Antibody substitutions against the flagellar protein FlaF

One aspartate, on a helix of the Phyllobacterium flagellar protein FlaF, stood out in this site: the starting antibody Fv surrounded it with an arginine, a tyrosine and hydrophobic side chains. The structures, and the changes in binding inferred from their interfaces, were computed rather than measured.

Target sequence: MYQARYDDIMNDGADEARERERSLFDQSIVMLEAARDESGYASKGVEAVYFTSRLWMIVIEDLGSPANGLPPQLRASLISIGLFILRQLEAIRQETSRDYDSIIDITKTIRDGL

Starting Fv: VH: QVQLQQSGSEMARPGASVKLPCKASGDSFDFYGIHWVKQRHGHGPEWIGNIQTERGKTNYAEKFKNKVTLTVDRSSRTVYMHLSRLTSEDSAVYYCTRRSFLSEEHYWGQGTSLTVSS VL: DILMTQTPLSLPVSLGDQASISCRSSQNFLSSSGNIYREWYLQRPGQSPKLLIYKTSMRASGVPDRFSGSGSGTDFTLKISRVEAEDLGIYYCFQLYSRTRTFGGGTKLEIK

Backbone model:
Amino acid sequence: MYQARYDDIMNDGADEARERERSLFDQSIVMLEAARDESGYASKGVEAVYFTSRLWMIVIEDLGSPANGLPPQLRASLISIGLFILRQLEAIRQETSRDYDSIIDITKTIRDGL
Amino acid sequence: QVQLQQSGSEMARPGASVKLPCKASGDSFDFYGIHWVKQRHGHGPEWIGNIQTERGKTNYAEKFKNKVTLTVDRSSRTVYMHLSRLTSEDSAVYYCTRRSFLSEEHYWGQGTSLTVSS
Amino acid sequence: DILMTQTPLSLPVSLGDQASISCRSSQNFLSSSGNIYREWYLQRPGQSPKLLIYKTSMRASGVPDRFSGSGSGTDFTLKISRVEAEDLGIYYCFQLYSRTRTFGGGTKLEIK
């Protein structure tokens, strides 16, 4: 019902694009918080790492394109953050870290600056 | 890097149909719609419509509603623009575009030059 | 669909001149977020259009401050304070509203 109305609007305006982008970071945060708070099972961690890793790989590819249009210094800064997050997610996947909070805090900062 | 690959040139006879591809690189295909723009030589651009690649939902300018159909093949990350009942008025360059991440810019394909002649 | 009327069709200038290009839409509608999506593009020969101004008055990243946009009601204007050689080409106004997207007919900025 609610999804059908947004789909009919074809959310491609500037404000709608930013909201879609913000929602991806929200979903990453929600999944990472759930994984952080999980006891006993590793399934939420697997899903959170997968989603968040895919998100940042897509973001890095897009920001690496010269035609993206953001200033080069901002693109480089966001790419560096993404690479750090991917390294932290790999450490969580390999069970050499459980530091979800660092990734969550950075992701909230990025989301809030959109 | 993100690229939109289009065919360079297409030829068709009046009355025929043609199917123009726009292949997107990368895994961001599902996050953004693909827009199509027509530009006849010596004229300004005209927005044709867009397709939301995730669900295949389409939106068309009224002028193109009965001329154009947009479809998506998600497995090949390709959008197709189908043009029917071609006339010489359909001879133009056709661009596909996609919004870039966090920016007000779009990525533009190189354009397909369609020539309709007998 | 929205009709966009762009004037002038041709604007001959000398380098260093001030230039002004006008666009009138048949109607404006605010988006659900309260914005009017009015844009200006520059197209140089052999290139796709390049965004200069969005949301009526906001310069796109990397666009020099000699470009400015303004609007009132259904009218909106692009001004160039000092024309440089790189500014030559065809300018298009554009209105983007949720489902309606229309380009103006174009203004060719060229040397006298």
């Amino acid at each position: 019902m609610y999804q059908a109305r947004y789909d009919d609007i074809m959310n491609d305006g500037a404000d709608e694009a930013r909201e879609r982008e913000r929602s991806l970071f929200d979903q990453s945060i929600v999944m990472l918080e759930a994984a952080r708070d999980e006891s006993g099972y590793a399934s939420k961690g697997v899903e959170a790492v997968y989603f968040t890793s895919r998100l940042w790989m897509i973001v890095i590819e897009d920001l690496g394109s010269p035609a993206n249009g953001l200033p080069p210094q901002l693109r480089a800064s966001l790419i560096s953050i993404g690479l750090f997050i991917l390294r932290q997610l790999e450490a969580i996947r390999q069970e050499t870290s459980r530091d979800y909070d660092s990734i969550i805090d950075i992701t909230k900062t990025i989301r809030d600056g959109l | 890097q993100v690229q939109l690959q289009q065919s360079g040139s297409e030829m068709a006879r009046p009355g025929a149909s043609v199917k123009l591809p726009c292949k997107a690189s990368g895994d961001s295909f599902d996050f953004y719609g693909i827009h199509w723009v027509k530009q006849r030589h010596g004229h300004g651009p005209e927005w044709i419509g867009n397709i939301q690649t995730e669900r295949g939902k389409t939106n068309y300018a009224e002028k193109f509603k009965n001329k154009v159909t947009l479809t998506v093949d998600r497995s090949s990350r390709t959008v197709y623009m189908h043009l029917s009942r071609l006339t010489s008025e359909d001879s133009a360059v056709y661009y596909c575009t996609r919004r870039s991440f966090l920016s007000e810019e779009h990525y533009w394909g190189q354009g397909t030059s369609l020539t309709v002649s007998s | 669909d929205i009709l966009m009327t762009q004037t002038p069709l041709s604007l001959p200038v000398s380098l260093g001149d001030q230039a002004s290009i006008s666009c009138r839409s048949s109607q404006n509608f605010l988006s659900s977020s309260g914005n009017i999506y009015r844009e200006w593009y520059l197209q140089r020969p052999g290139q796709s259009p390049k965004l200069l101004i969005y949301k009526t008055s906001m310069r796109a990243s990397g666009v020099p401050d000699r470009f400015s946009g303004s609007g009132s009601g259904t009218d909106f204007t692009l001004k160039i304070s000092r024309v440089e050689a790189e500014d030559l080409g065809i300018y298009y106004c554009f209105q983007l509203y949720s489902r309606t997207r229309t380009f103006g007919g174009g203004t060719k900025l060229e040397i006298k």

Numbering runs sequentially along each chain. Antibody residues are marked heavy or light, and all others belong to FlaF.

That aspartate was D62, met by heavy V2, R98, F101 and Y107. Heavy CDR-H3 also reached R18, E21 and N68, while the light chain lay against A14 and D15. Each candidate was built on the best design so far, the baseline, and compared with it.

Candidate 1. Heavy S28D + heavy H35Y + light R101L was predicted to bind far more loosely than the starting Fv. Heavy H35 had hydrogen-bonded to D12, light R101 had grazed the same stretch, and heavy S28 had just reached I58. Crowding D12 while removing a nearby positive charge may have been costly, but the variant gave no reliable pose to test that reading.

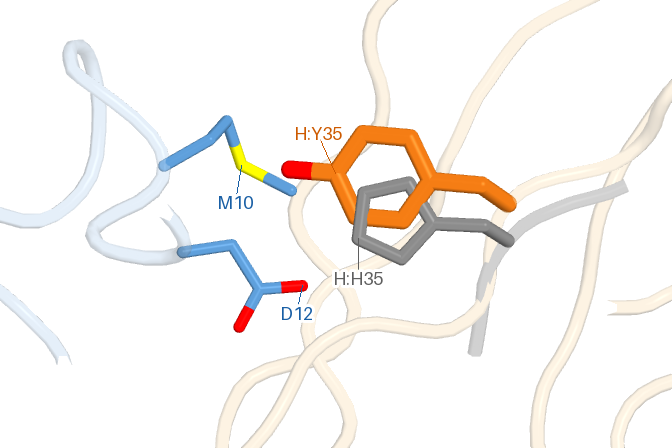
Heavy H35Y laid onto the starting pose near M10 and D12, with the old side chain gray, the new one orange and target residues blue. Here and below, any dashes link polar atoms that lie close in one sampled model; the text follows the consensus of the predictions, so the two can differ.

Candidate 2. Light N35K seemed, in the model, to help binding, and became the baseline. In CDR-L1, the asparagine's hydrogen bond to D15 became a lysine salt bridge. Because this substitution came alone, the gain was its own, plausibly from matching a positive charge to an acidic patch. Heavy F31 and light R101 also picked up hydrogen bonds to R20 and the D12 backbone, respectively.

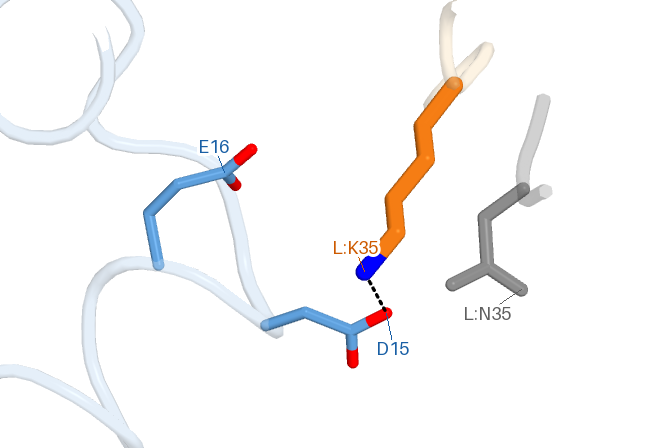
Light N35K beside target D15 and E16.

Candidate 3. For heavy D27F + heavy N50R + light S98A, the prediction was strongly unfavorable. Heavy N50, in CDR-H2, gave up a hydrogen bond to the M10 backbone, and the arginine paired with E19 instead. Heavy position 27 lost its packing on I58, while light position 98 stayed marginal. The antibody shifted, pulling heavy Q1 and V2 away from P66, D62 and S65, and the new salt bridge evidently did not compensate.

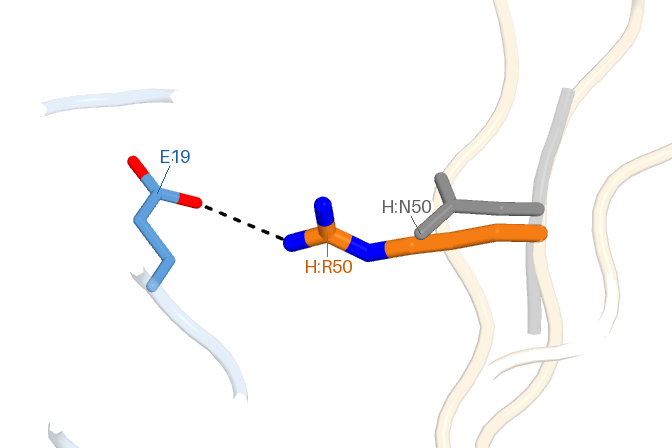
Heavy N50R with target E19.

Candidate 4. The affinity of heavy F31M + Y32F + R99T was estimated to be lower than the baseline's. In a shifted pose, the CDR-H1 methionine left L24 but reached Y6, F51, R54 and L55, and the new phenylalanine lay on I58 and D62. In CDR-H3, threonine replaced the arginine's salt bridge and backbone hydrogen bond at D12 with a hydrogen bond to R20. The broader hydrophobic contact may have been worth less than that charge pair.

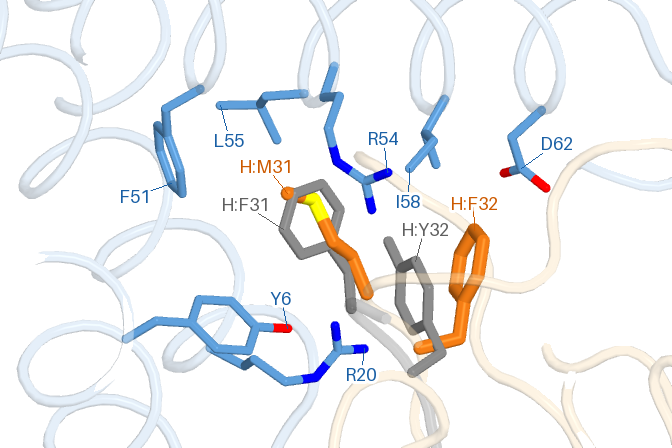
Heavy F31M + Y32F among target Y6, R20, F51, R54, L55, I58 and D62.

Candidate 5. Heavy S100N + Y107R came out far weaker than the baseline in the prediction. The asparagine kept the serine's hold on N68 and added a bond to the A67 backbone. Heavy Y107 had hydrogen-bonded to both the side chain and backbone of D62, with its ring against D62, S65, A67 and N68. Arginine offered only a salt bridge to D62, and the pose moved. Charge seemed a poor replacement for that fit, although the two substitutions were not separated.

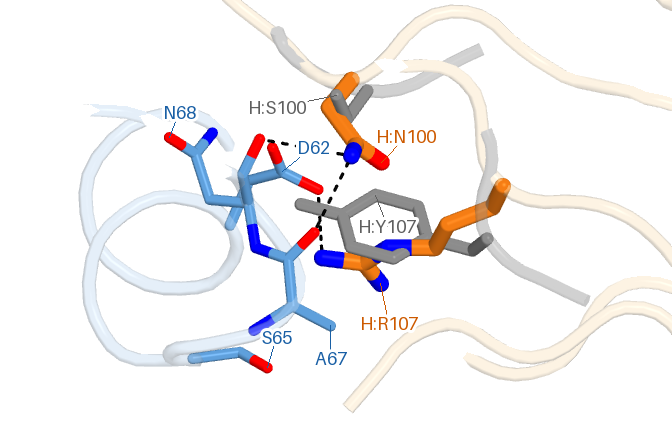
Heavy S100N + Y107R beside target D62, S65, A67 and N68.

Candidate 6. Against the baseline, heavy Y107N + light K35A + light R99D likely lost a great deal of predicted binding. It removed the tyrosine at D62, the lysine paired with D15, and a CDR-L3 arginine paired with D7. An aspartate at that last position would be expected to repel D7. No dependable pose emerged, so the loss could not be apportioned.

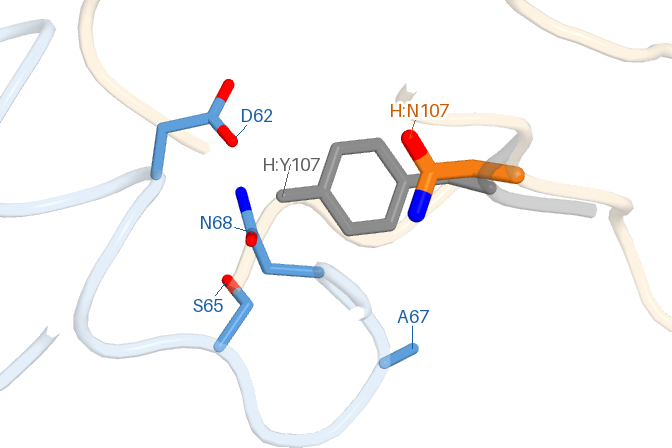
Heavy Y107N laid onto the baseline pose near target D62, S65, A67 and N68.

Candidate 7. Heavy S28L + Y107N was modelled as probably looser than the baseline. The leucine rested on I58, as the serine had, but the asparagine only brushed A67, leaving the tyrosine's hydrogen bonds and packing unreplaced. Heavy Q1, V2 and F31 also lost contacts. Together with the other replacements of heavy Y107, this pointed to the missing ring as the likelier cause.

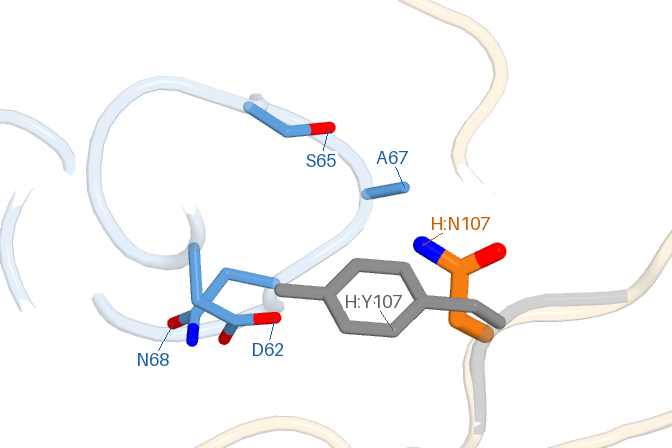
Heavy Y107N with target D62, S65, A67 and N68.

Candidate 8. Heavy G33P + R55S appeared to improve predicted binding and became the baseline. Glycine in CDR-H1 had made no lasting contact, whereas proline packed against I9 and D12 and may have stiffened the loop. In CDR-H2, an arginine that by then only grazed Q3 became a serine resting on Y6. Heavy H35 gained packing on D12, though heavy D30 lost a salt bridge to R54. Either substitution could have contributed.

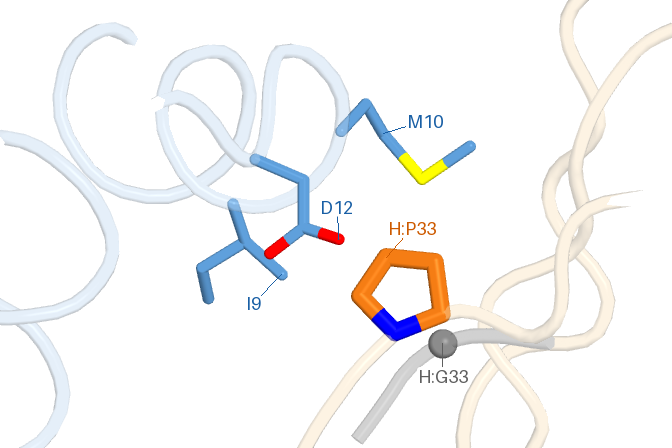
Heavy G33P beside target I9, M10 and D12.

Candidate 9. For light Y37E, the computed effect on binding was neutral. This CDR-L1 tyrosine had covered G13 through E16 and hydrogen-bonded to E16. Glutamate kept contact with G13 and A14 and bonded to the A14 backbone, but put a negative charge near E16. Light K35 formed a new salt bridge to E16, which may have offset the repulsion.

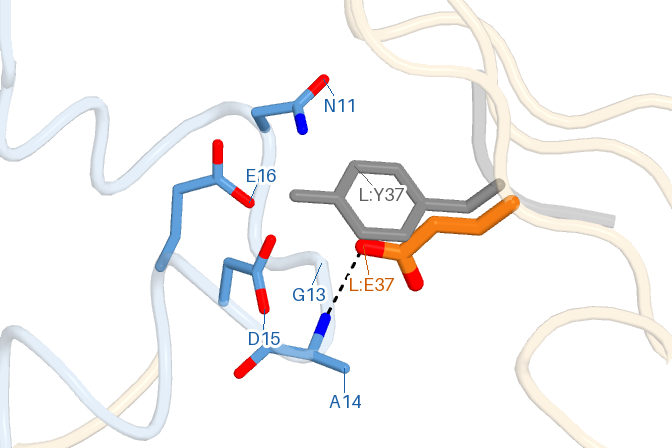
Light Y37E with target N11, G13, A14, D15 and E16.

Candidate 10. The affinity of light K35R + S61I was estimated to be close to the baseline's, so neither substitution was kept. Arginine packed on D15 and moved its salt bridging to E16 and E19, suggesting that this acidic patch could accept either basic side chain. In CDR-L2, isoleucine kept the serine's contact with P71 but could not make its hydrogen bond to the G69 backbone.

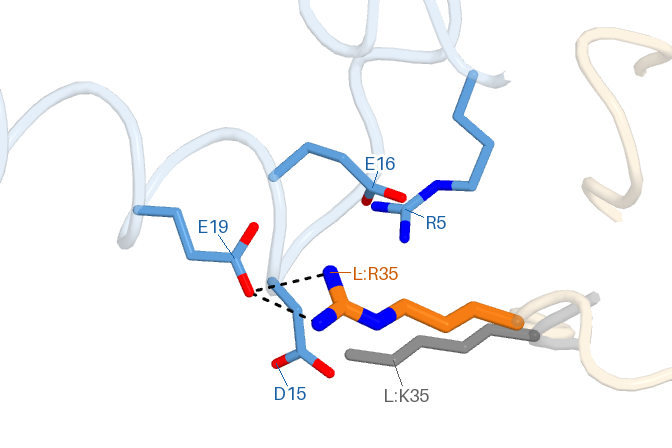
Light K35R among target R5, D15, E16 and E19.

Candidate 11. Heavy D27F + S55G + R99F was computed to be much weaker than the baseline. Heavy position 27 lost its I58 packing and its backbone bond to E61, and glycine abandoned Y6. Phenylalanine at heavy position 99 found no stable partner where arginine had bound D12 and lain on A17. The pose shifted, as it had with threonine there, consistent with the arginine acting as an anchor, though it was never changed alone.

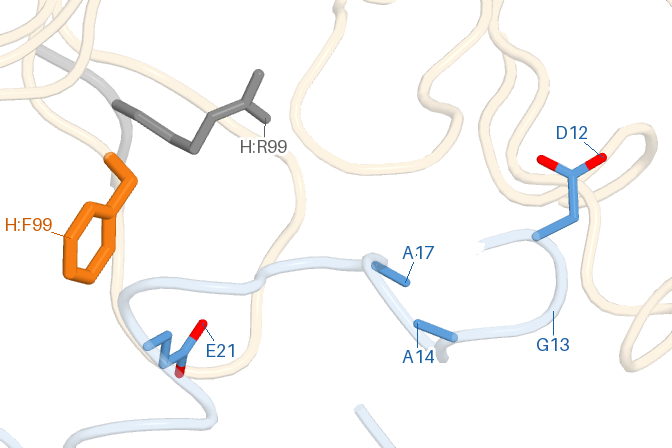
Heavy R99F near target D12, G13, A14, A17 and E21.

Candidate 12. Against the baseline, heavy F101M + heavy E105S + light T100I likely won on predicted binding, and it was carried forward. In CDR-H3, methionine gave up the ring's contacts with E21 and F25 and reached I58, while keeping V59, D62 and the backbone bonds to D62 and N68. Neighboring heavy L102 traded L70 for L63. The serine only skimmed A67 to G69, where glutamate had packed on G69, and light position 100 had no steady contact either way. A flexible side chain may have fitted better between the helices, or losing a negative charge may have suited this acidic target.

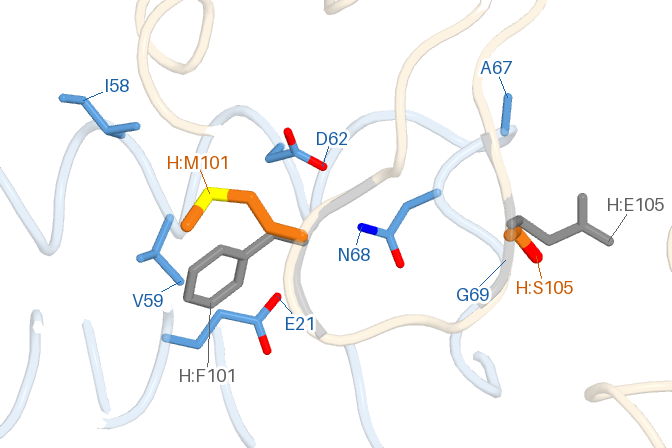
Heavy F101M + E105S with target E21, I58, V59, D62, A67, N68 and G69.

Candidate 13. Light Y54I was probably indistinguishable from the baseline in predicted binding. This framework tyrosine had only grazed A14, and isoleucine made no lasting contact. Light K55 also lost its packing on A14, apparently at little cost.

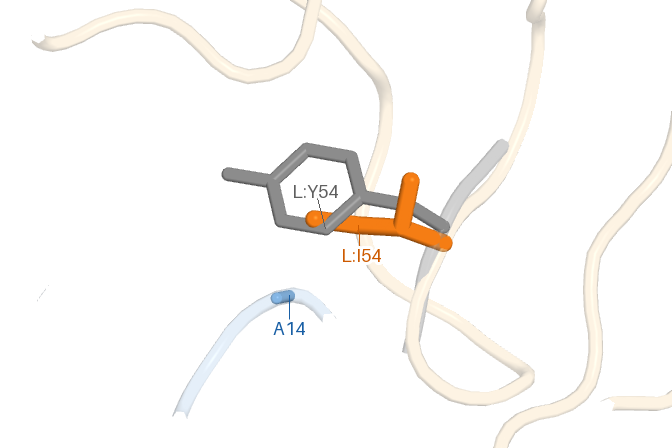
Light Y54I near target A14.

Candidate 14. Heavy N50S + I51L seemed not to matter for modelled binding. The shorter serine lost the hydrogen bond to the M10 backbone, and leucine dropped an already faint contact with M10. That bond therefore looked dispensable, and its loss was unlikely to explain candidate 3 by itself.

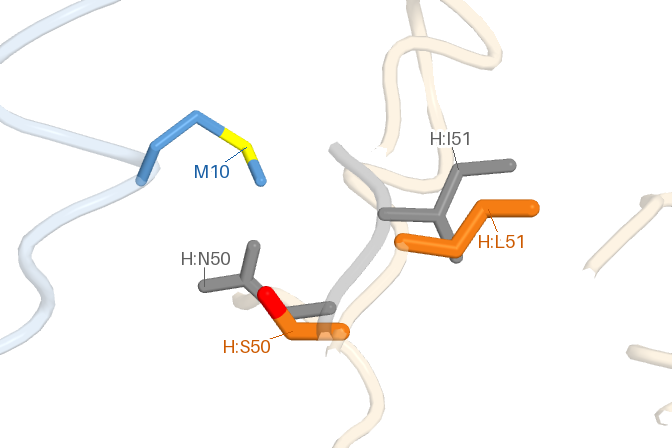
Heavy N50S + I51L beside target M10.

Candidate 15. For heavy Y32R + P33G, the prediction was strongly unfavorable. The tyrosine had packed on E21 and hydrogen-bonded to it, but arginine formed no salt bridge there and merely brushed I58 and D62. Glycine gave up the proline's packing on I9 and D12. The antibody shifted, with heavy Q1 and V2 losing contacts to S65. Since an earlier baseline had tolerated this glycine, the arginine probably shared in the loss.

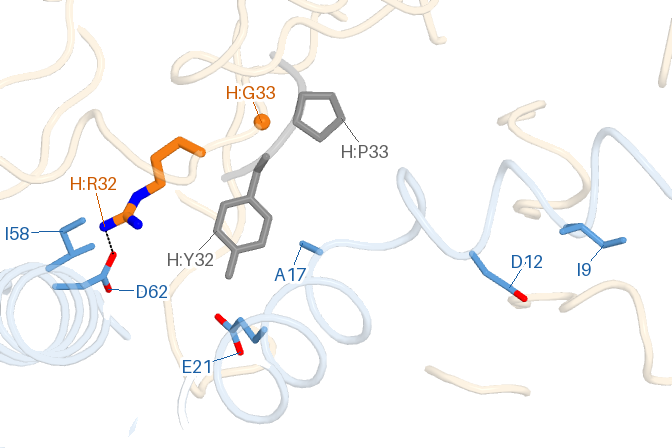
Heavy Y32R + P33G among target I9, D12, A17, E21, I58 and D62.

The best design was candidate 12, carrying heavy G33P + R55S + F101M + E105S and light N35K + T100I. It was predicted to bind far better than the starting Fv, with a confidently modelled interface.

Final Fv: VH: QVQLQQSGSEMARPGASVKLPCKASGDSFDFYPIHWVKQRHGHGPEWIGNIQTESGKTNYAEKFKNKVTLTVDRSSRTVYMHLSRLTSEDSAVYYCTRRSMLSESHYWGQGTSLTVSS VL: DILMTQTPLSLPVSLGDQASISCRSSQNFLSSSGKIYREWYLQRPGQSPKLLIYKTSMRASGVPDRFSGSGSGTDFTLKISRVEAEDLGIYYCFQLYSRIRTFGGGTKLEIK

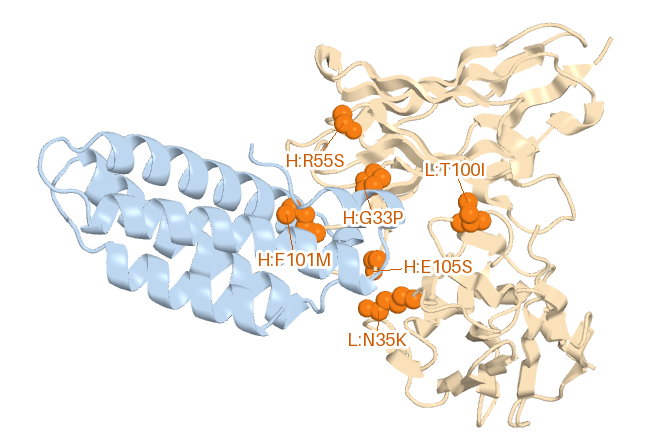
The final complex, with FlaF pale blue, the antibody pale orange and side chains that differ from the start as orange spheres.

Overall, the predictions favored positive charges placed at particular FlaF carboxylates: heavy R98 at D62, heavy R99 at D12, and light K55 with lysine or arginine at light position 35 along the D15 patch. Only the light N35K gain was isolated. The models also favored tyrosine at heavy position 107 over D62 to N68, tyrosine at heavy position 32 against E21, and proline at heavy position 33 against I9. Hydrophobic side chains at heavy positions 101 and 102, here methionine and leucine, suited the surface around I58, V59 and L63. Light positions 37 and 54 and heavy positions 50 and 51 looked more forgiving.

The predictions argued against replacing heavy R99 or Y107, or putting phenylalanine at heavy position 27, although these changes always came with others. Arginine was no general remedy for this acidic surface: new salt bridges and extra packing failed to rescue candidates that shifted the antibody and broke the heavy V2 hydrogen bond to S65.